Variants of an antibody Fv against a bacterial NADH dehydrogenase

The starting design was an antibody Fv with no well-defined position on its target, a bacterial NADH dehydrogenase or possibly one domain of it. None of these antibodies was made or assayed; all structures and binding effects are predictions.

Target: MKKLYVCLGSACHLKGAEKIAKIFEEMIETHGLKDKIILKGSFCLGPCLEAVVIKFEDRIIKNVTPENAKEVFEKEILPLLED

Starting Fv: VH: EVQLVESGGGLVQPGGSLRLSCAASGFTFSEYSMNWVRQAPGKGLEWVGEIKLKWLVRTTHYAESVKGRFTISRDDSKNSLYLQMNSLKTEDTAVYYCAREADVISDGFLLEDGIDPWGQGTTVTVSS VL: DIVMTQTPLSLSVTPGQPASISCKSSQSLVDSDGRTKLNWVLQKPGQSPQRLIYEASNRTSGVPDRFSGSGSGTDFTLKISRVEAEDVGVYYCMQSKSYHTFGQGTKLEIK

Co-folded model of the target and the binder:
């Protein structure tokens, strides 16, 4: 199982982290990925200037929004599952 | 001090239903994913399922042995975790533990990982 | 599903002697962050489980330094350098890479 973290700190919360998490759960369900991806929460330990921040495997992806979340999933996350 | 106190255990017949509760204190309950873990008499620990924290839409995941029969829910306003158990089988006889998802520090983030702490458990007996 | 296999299932140890418990996983527990998602849990008689070790080798706060964890990949060991009467109980390994699964447990008794 691969882990997909969504930052839930105050800056990321204000920038729609909950909506992004909901979109990711829907994408996981519709692509049949429940056995491949675990969605988890994270909190930035310092100031989060590039909210919303997600982490997938060892990759950090910044400036995720509810409006681009589907595209981020399709372009940055799905390709890493092909192996 | 973090405390988790389970209640609602008892004796029930096969095919019956029972609802367990877990009262949480000493931490911000809504910010933690929560787990149920069970232990049959004389047996080892078995993970039952989890419910995600509020900000991850409170989604649930279950062990295959209970999927479709058990439902985990939470009420963040009451700092309470629940386990609804339906269509109970004798194999569901166990002590049921409420347990919090733990945190670790990684790469400048506080990440959900592991289980700590655990409650005291409540006993469910499914018997004719 | 990640299967966790413990050996031995039972130990009988004289106080002051060392103890060693093995745990084997069906898949690597090394996650993408380079961290190993292996935990050790102790359940003392009549008590709730408590976490001893996380990330294979890190002691939880308050756990005595006579407890140590080691290993990587799929093979892990919990060692107790000098067993004390209070160490009696059942020791479980648990993986946290893909939800959670437990080993069968190792019962530690005093001889």
């Amino acid at each position: 199982m691969k882990k997909l973290y969504v930052c839930l700190g105050s800056a990321c919360h204000l920038k729609g982290a909950e909506k992004i998490a909901k979109i990711f759960e829907e994408m996981i369900e519709t692509h049949g990925l429940k056995d491949k991806i675990i969605l988890k929460g994270s909190f930035c330990l310092g100031p989060c200037l590039e909210a919303v921040v997600i982490k997938f495997e060892d990759r950090i992806i910044k400036n995720v929004t509810p409006e681009n979340a589907k595209e981020v999933f399709e372009k940055e996350i799905l390709p890493l599952l092909e192996d | 001090e973090v405390q988790l106190v389970e209640s609602g255990g008892g004796l029930v017949q096969p095919g019956g239903s029972l609802r367990l509760s877990c009262a949480a204190s000493g931490f911000t309950f809504s910010e933690y994913s929560m787990n149920w873990v069970r232990q049959a008499p004389g047996k080892g620990l078995e993970w039952v399922g989890e419910i995600k924290l509020k900000w991850l839409v409170r989604t649930t995941h279950y062990a295959e042995s209970v999927k479709g029969r058990f439902t985990i829910s939470r009420d963040d306003s009451k700092n309470s975790l629940y386990l609804q158990m339906n269509s109970l089988k004798t194999e569901d006889t166990a002590v049921y533990y409420c347990a919090r998802e733990a945190d670790v520090i990684s790469d400048g983030f506080l990440l959900e990982d592991g289980i700590d702490p655990w409650g005291q458990g409540t006993t469910v007996t499914v018997s004719s | 599903d990640i299967v966790m296999t413990q050996t031995p299932l039972s130990l009988s140890v004289t106080p002051g002697q060392p103890a060693s418990i093995s745990c084997k996983s069906s898949q690597s527990l090394v996650d993408s962050d380079g961290r190993t998602k292996l935990n050790w849990v102790l359940q003392k008689p009549g008590q709730s489980p408590q976490r001893l070790i996380y990330e294979a080798s890190n002691r939880t706060s308050g756990v005595p330094d006579r407890f140590s964890g080691s290993g990587s990949g799929t093979d892990f060991t919990l060692k107790i350098s000098r067993v004390e009467a209070e160490d009696v109980g059942v020791y479980y390994c648990m993986q946290s890479k893909s939800y959670h699964t437990f080993g069968q447990g190792t019962k530690l008794e005093i001889k």

Numbering runs sequentially along each chain. Each step was compared with the parent, the best design up to that point.

The first step, heavy I105E in CDR-H3, seemed to do nothing to predicted binding. Neither version docked convincingly, and the starting design remained the parent.

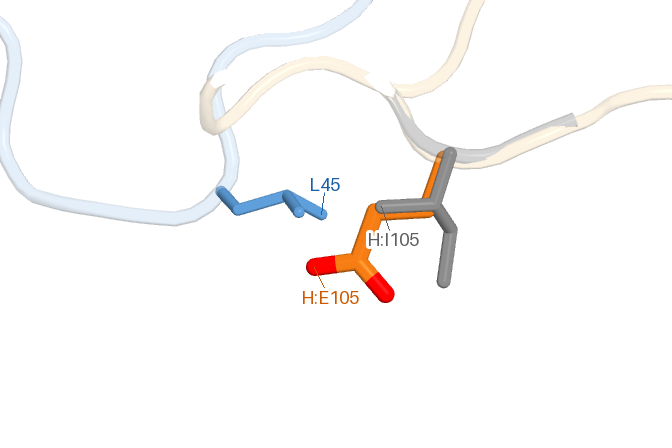
Heavy I105E near target L45, with the old side chain gray, the new one orange and the target blue. Only one of the repeated predictions is pictured each time, with dashes for its possible hydrogen bonds; the text follows the consensus of the predictions, so the two can differ.

Heavy L56F, in CDR-H2, made predicted binding weaker. The ring may have been too bulky, but there was no reliable complex in which to check.

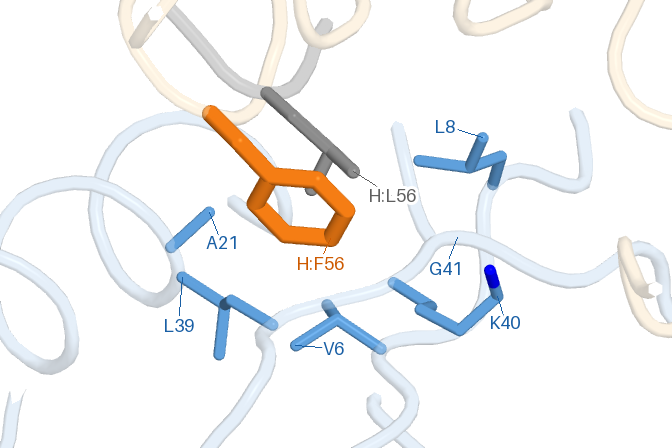
Heavy L56F with target V6, L8, A21 and L39 to G41.

For heavy E112S, the computed call was that binding went down. The mutation shortened a CDR-H3 side chain and removed its charge, though with both placements uncertain, the cause stayed unclear.

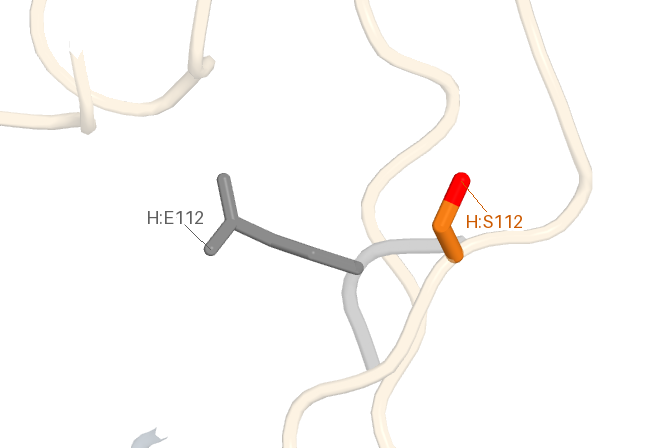
Heavy E112S, with the old binder laid onto the new pose.

According to the structural model, heavy D107S decreased binding. This removed another CDR-H3 carboxylate, again with no dependable contacts to explain the loss.

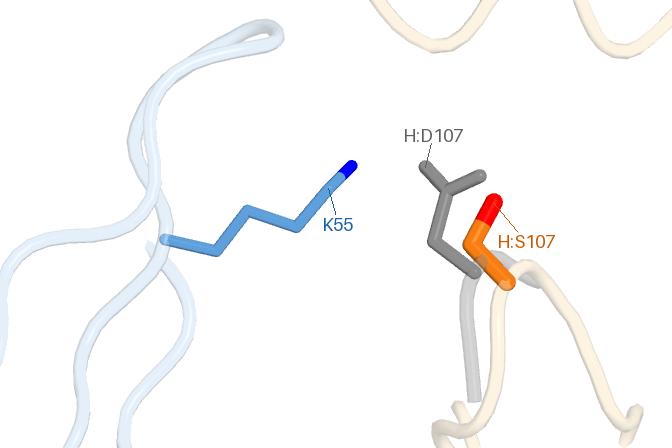
Heavy D107S beside target K55.

The heavy I105M mutation appeared to leave predicted binding about the same. The methionine lay against target L45, whereas the isoleucine had no assignable partner, but this hydrophobic contact was not enough to displace the parent.

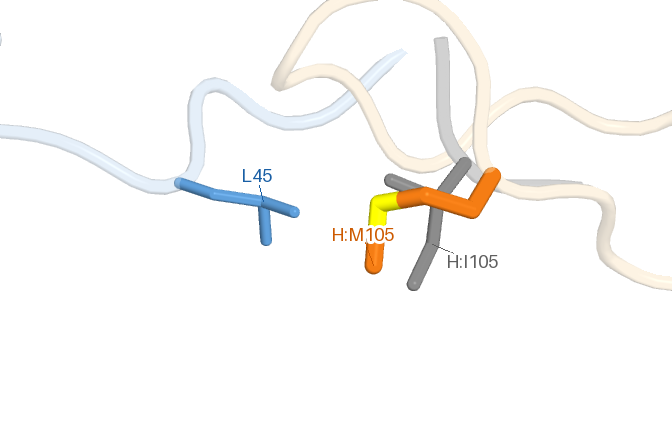
Heavy I105M beside target L45.

Heavy K52D/F109I with light S96R made modelled binding weaker. These reversed a charge in CDR-H2, removed a ring from CDR-H3 and added a charge to CDR-L3. The Fv remained poorly placed, and no single mutation could be blamed.

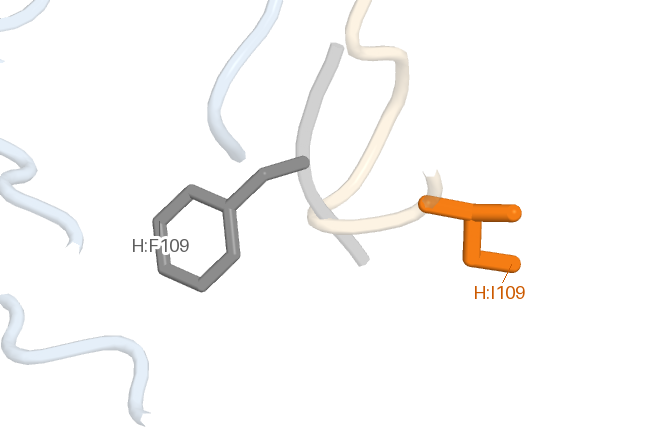
Heavy F109I, with the old binder laid onto the new pose.

The prediction for heavy L111F was that binding fell. This CDR-H3 position stayed hydrophobic but grew larger, and neither complex was defined well enough to show why that hurt.

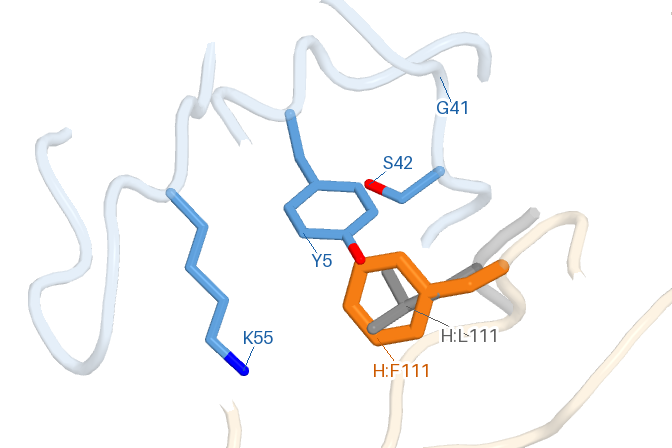
Heavy L111F among target Y5, G41, S42 and K55.

In the model, heavy W55G/D103L with light H100Y greatly increased binding, and this variant became the parent. The previously unsettled Fv now had a readable interface. Heavy L103 rested on target F43, heavy G55 just grazed target L8, E18 and A21, and light Y100 brushed target K40. Removing the tryptophan plausibly let CDR-H2 approach the target helix, and leucine should suit an aromatic neighbour better than aspartate does, but the credit belonged to the three mutations together.

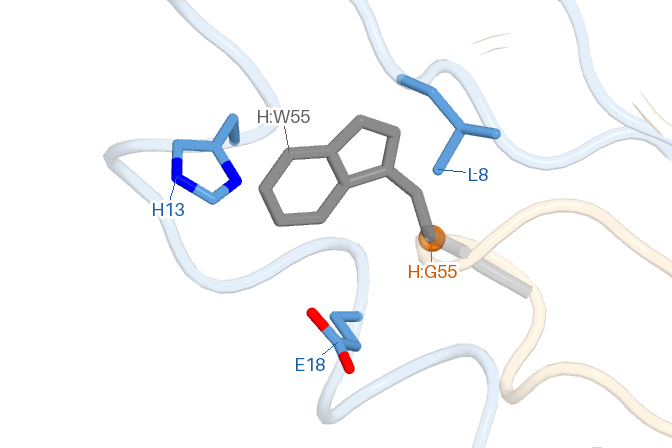
Heavy W55G with target L8, H13 and E18.

Heavy L56I made predicted binding far weaker. The leucine had sat against target L8, L39 and K40. Isoleucine kept these and added target V6 and G41, yet heavy T59 lost its hydrogen bond to target E25 and heavy L111 came off target S42. Branching near the backbone may have shifted the Fv. Since phenylalanine also fared badly here, leucine's shape seemed to matter.

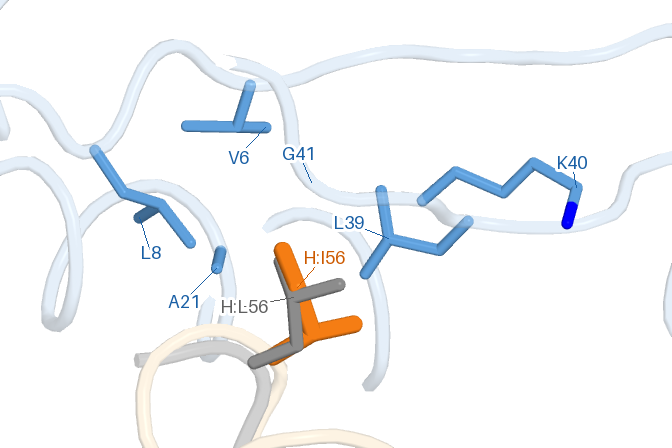
Heavy L56I with target V6, L8, A21 and L39 to G41.

The heavy G108L mutation seemed to hurt modelled binding severely. The glycine had made a main-chain hydrogen bond with the backbone of target L45, and with leucine the Fv no longer docked reliably. CDR-H3 probably needed glycine's small size or conformational freedom here.

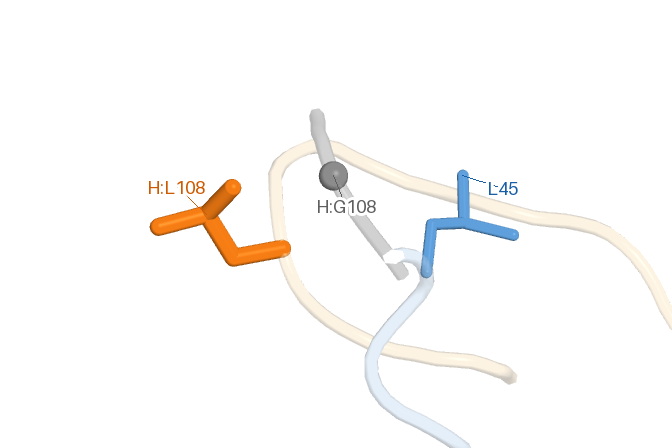
Heavy G108L near target L45, with the variant laid onto the parent's pose.

For heavy T59R, the computed call was weaker binding. The threonine had touched and hydrogen-bonded to target E25. Arginine formed salt bridges with target E25 and E29 but came close to the positive target K34. Meanwhile, heavy K54 lost its salt bridge to target E18 and heavy V57 left target A21, so the new pairings apparently did not repay the disturbance to CDR-H2.

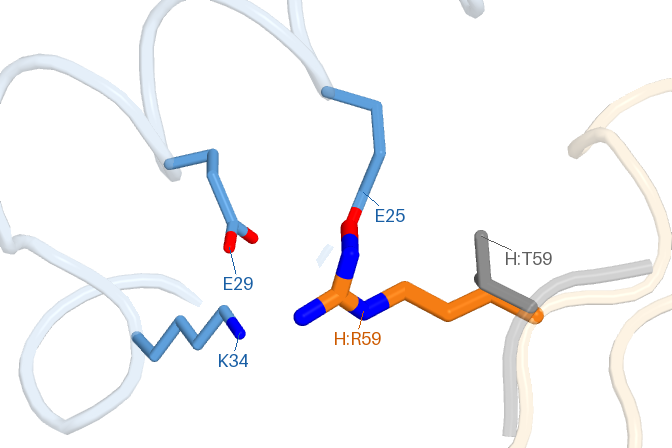
Heavy T59R with target E25, E29 and K34.

According to the model, heavy G55F/V57G/E112V sharply decreased binding. Heavy F55 pressed on target V6, L8, A17, E18 and A21, where glycine had only skimmed the surface, while heavy G57 gave up the valine's hold on target A21 and K22. Heavy V112 traded the glutamate's hydrogen bonds with target G41 for a backbone bond to target Y5 and contact with target K40 and F43. Heavy E31 and Y32 now met target F43, and the salt bridge to target E18 was gone, suggesting that the Fv had moved to a poorer seat.

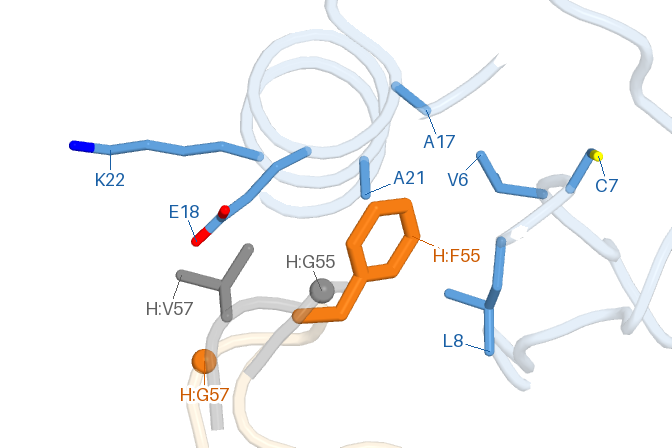
Heavy G55F/V57G with target V6 to L8, A17, E18, A21 and K22.

Heavy I105W appeared to hurt predicted binding. Tryptophan lay against target L45, which isoleucine had scarcely reached, so the contacts did not explain the loss. As with methionine earlier, more contact here brought no benefit.

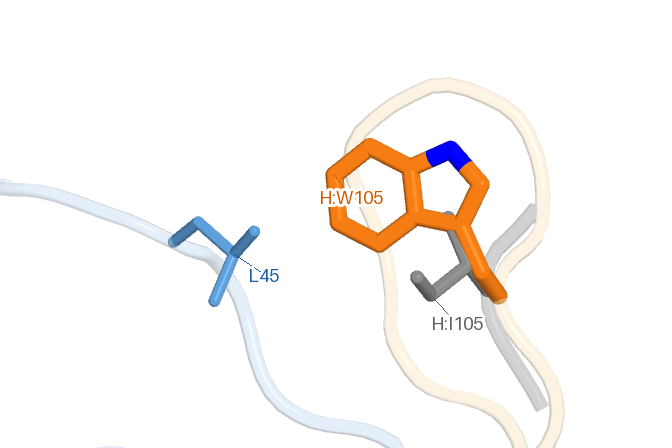
Heavy I105W beside target L45.

Light Y99F, in CDR-L3, made predicted binding stronger and was carried forward. Both rings sat on target M1 and I38, but heavy K52 and H61 now also closed onto target I38. Losing the hydroxyl may have let this nonpolar patch fit more snugly.

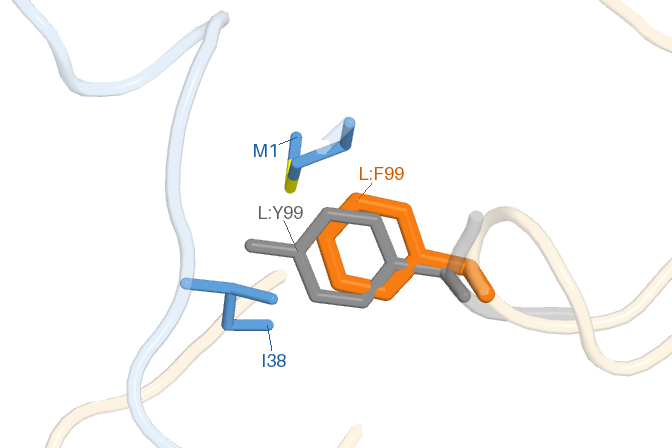
Light Y99F with target M1 and I38.

The prediction for heavy E101D was a steep fall in binding. The glutamate had formed a salt bridge with target K40, whereas aspartate, one methylene shorter, held no lasting contact. Charge without reach was apparently insufficient. CDR-H2 also lost contacts with target V6, E18 and A21, and light D31 came near the similarly charged target E57.

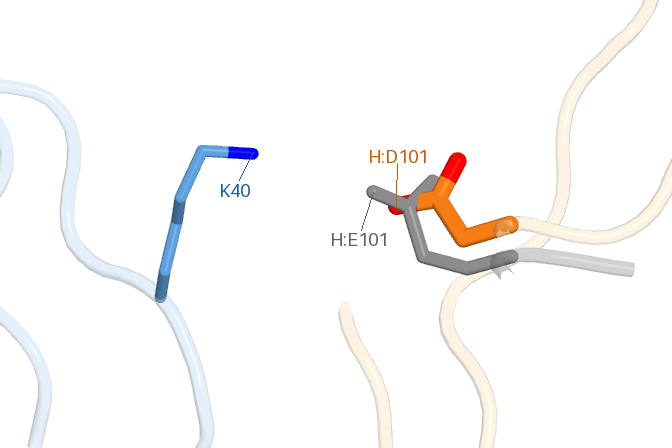
Heavy E101D beside target K40.

In the model, light K37F increased binding, giving a new parent. The CDR-L1 lysine had stood close to target K3, and phenylalanine lay against that residue instead, probably replacing repulsion with useful packing. Light D31 lost its salt bridge and light K97 its backbone hydrogen bond to target K3. In exchange, light D33 gained a salt bridge with target K55 and contact with target D58, and heavy E112 settled against target K40.

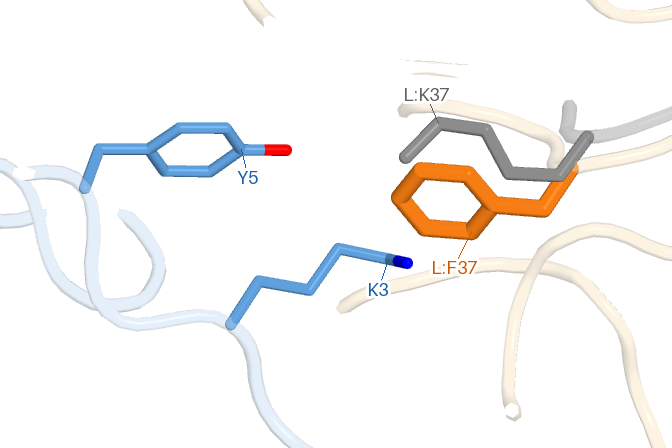
Light K37F with target K3 and Y5.

The heavy G108W mutation seemed to damage predicted binding badly. Where glycine had bonded to the backbone of target L45, tryptophan left no trustworthy complex. This echoed the leucine result and suggested that the loop could not accept bulk here.

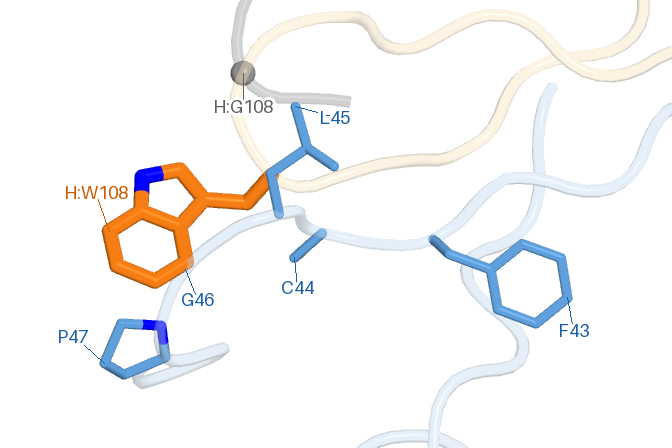
Heavy G108W near target F43 to P47, with the variant laid onto the parent's pose.

Heavy L111I/E112D with light S98F made modelled binding far weaker. Heavy I111 kept target Y5 but lost target S42, and light F98 leaned on target M1, which serine had hardly met. Heavy D112 formed salt bridges with target K3 and K40 and a hydrogen bond to target Y5, but abandoned the bonds to target G41. CDR-H2 also lost contacts with target E18, A21 and I38. CDR-H3 may have slipped out of register, though the mutations' separate effects were unknown.

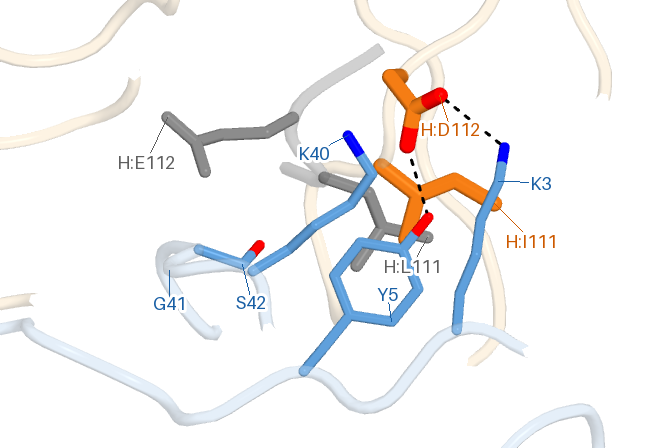
Heavy L111I/E112D with target K3, Y5 and K40 to S42.

The best design overall carried heavy W55G/D103L and light K37F/Y99F/H100Y. It ranked far above the start and had a well-defined predicted interface.

Final Fv: VH: EVQLVESGGGLVQPGGSLRLSCAASGFTFSEYSMNWVRQAPGKGLEWVGEIKLKGLVRTTHYAESVKGRFTISRDDSKNSLYLQMNSLKTEDTAVYYCAREALVISDGFLLEDGIDPWGQGTTVTVSS VL: DIVMTQTPLSLSVTPGQPASISCKSSQSLVDSDGRTFLNWVLQKPGQSPQRLIYEASNRTSGVPDRFSGSGSGTDFTLKISRVEAEDVGVYYCMQSKSFYTFGQGTKLEIK

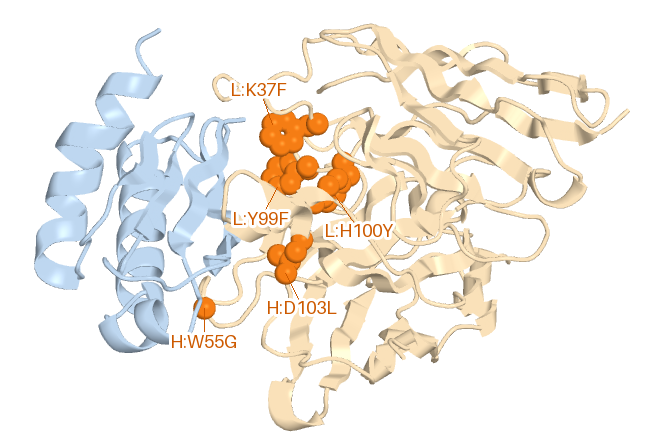
The final complex, with the target pale blue, the binder pale orange and side chains that differ from the start as orange spheres.

The predictions favored a binder that laid CDR-H3 along the target's backbone, with heavy E112, L110 and G108 making main-chain hydrogen bonds to target G41, F43 and L45, respectively. Hydrophobic side chains flanked this pairing: heavy L103 on target F43, heavy F109 on target C44, V53 and I60, and heavy L111 on target Y5 and S42. Heavy 101 appeared to need glutamate's full length to reach target K40.

CDR-H2 did best with glycine at heavy 55, leucine at heavy 56 against target L8 and L39, and heavy K54, V57 and T59 along the helix from target E18 to E25. On the light chain, the predictions preferred phenylalanine at both 99 and 37, covering target M1 and I38 and avoiding a positive charge beside target K3. They disfavored bulk at heavy 108, tryptophan at heavy 105, reshaped leucines at heavy 56 and 111, and shorter side chains at heavy 101 and 112. New salt bridges or extra packing did not pay when they came with a loss of the backbone pairing or of CDR-H2's hold on the helix.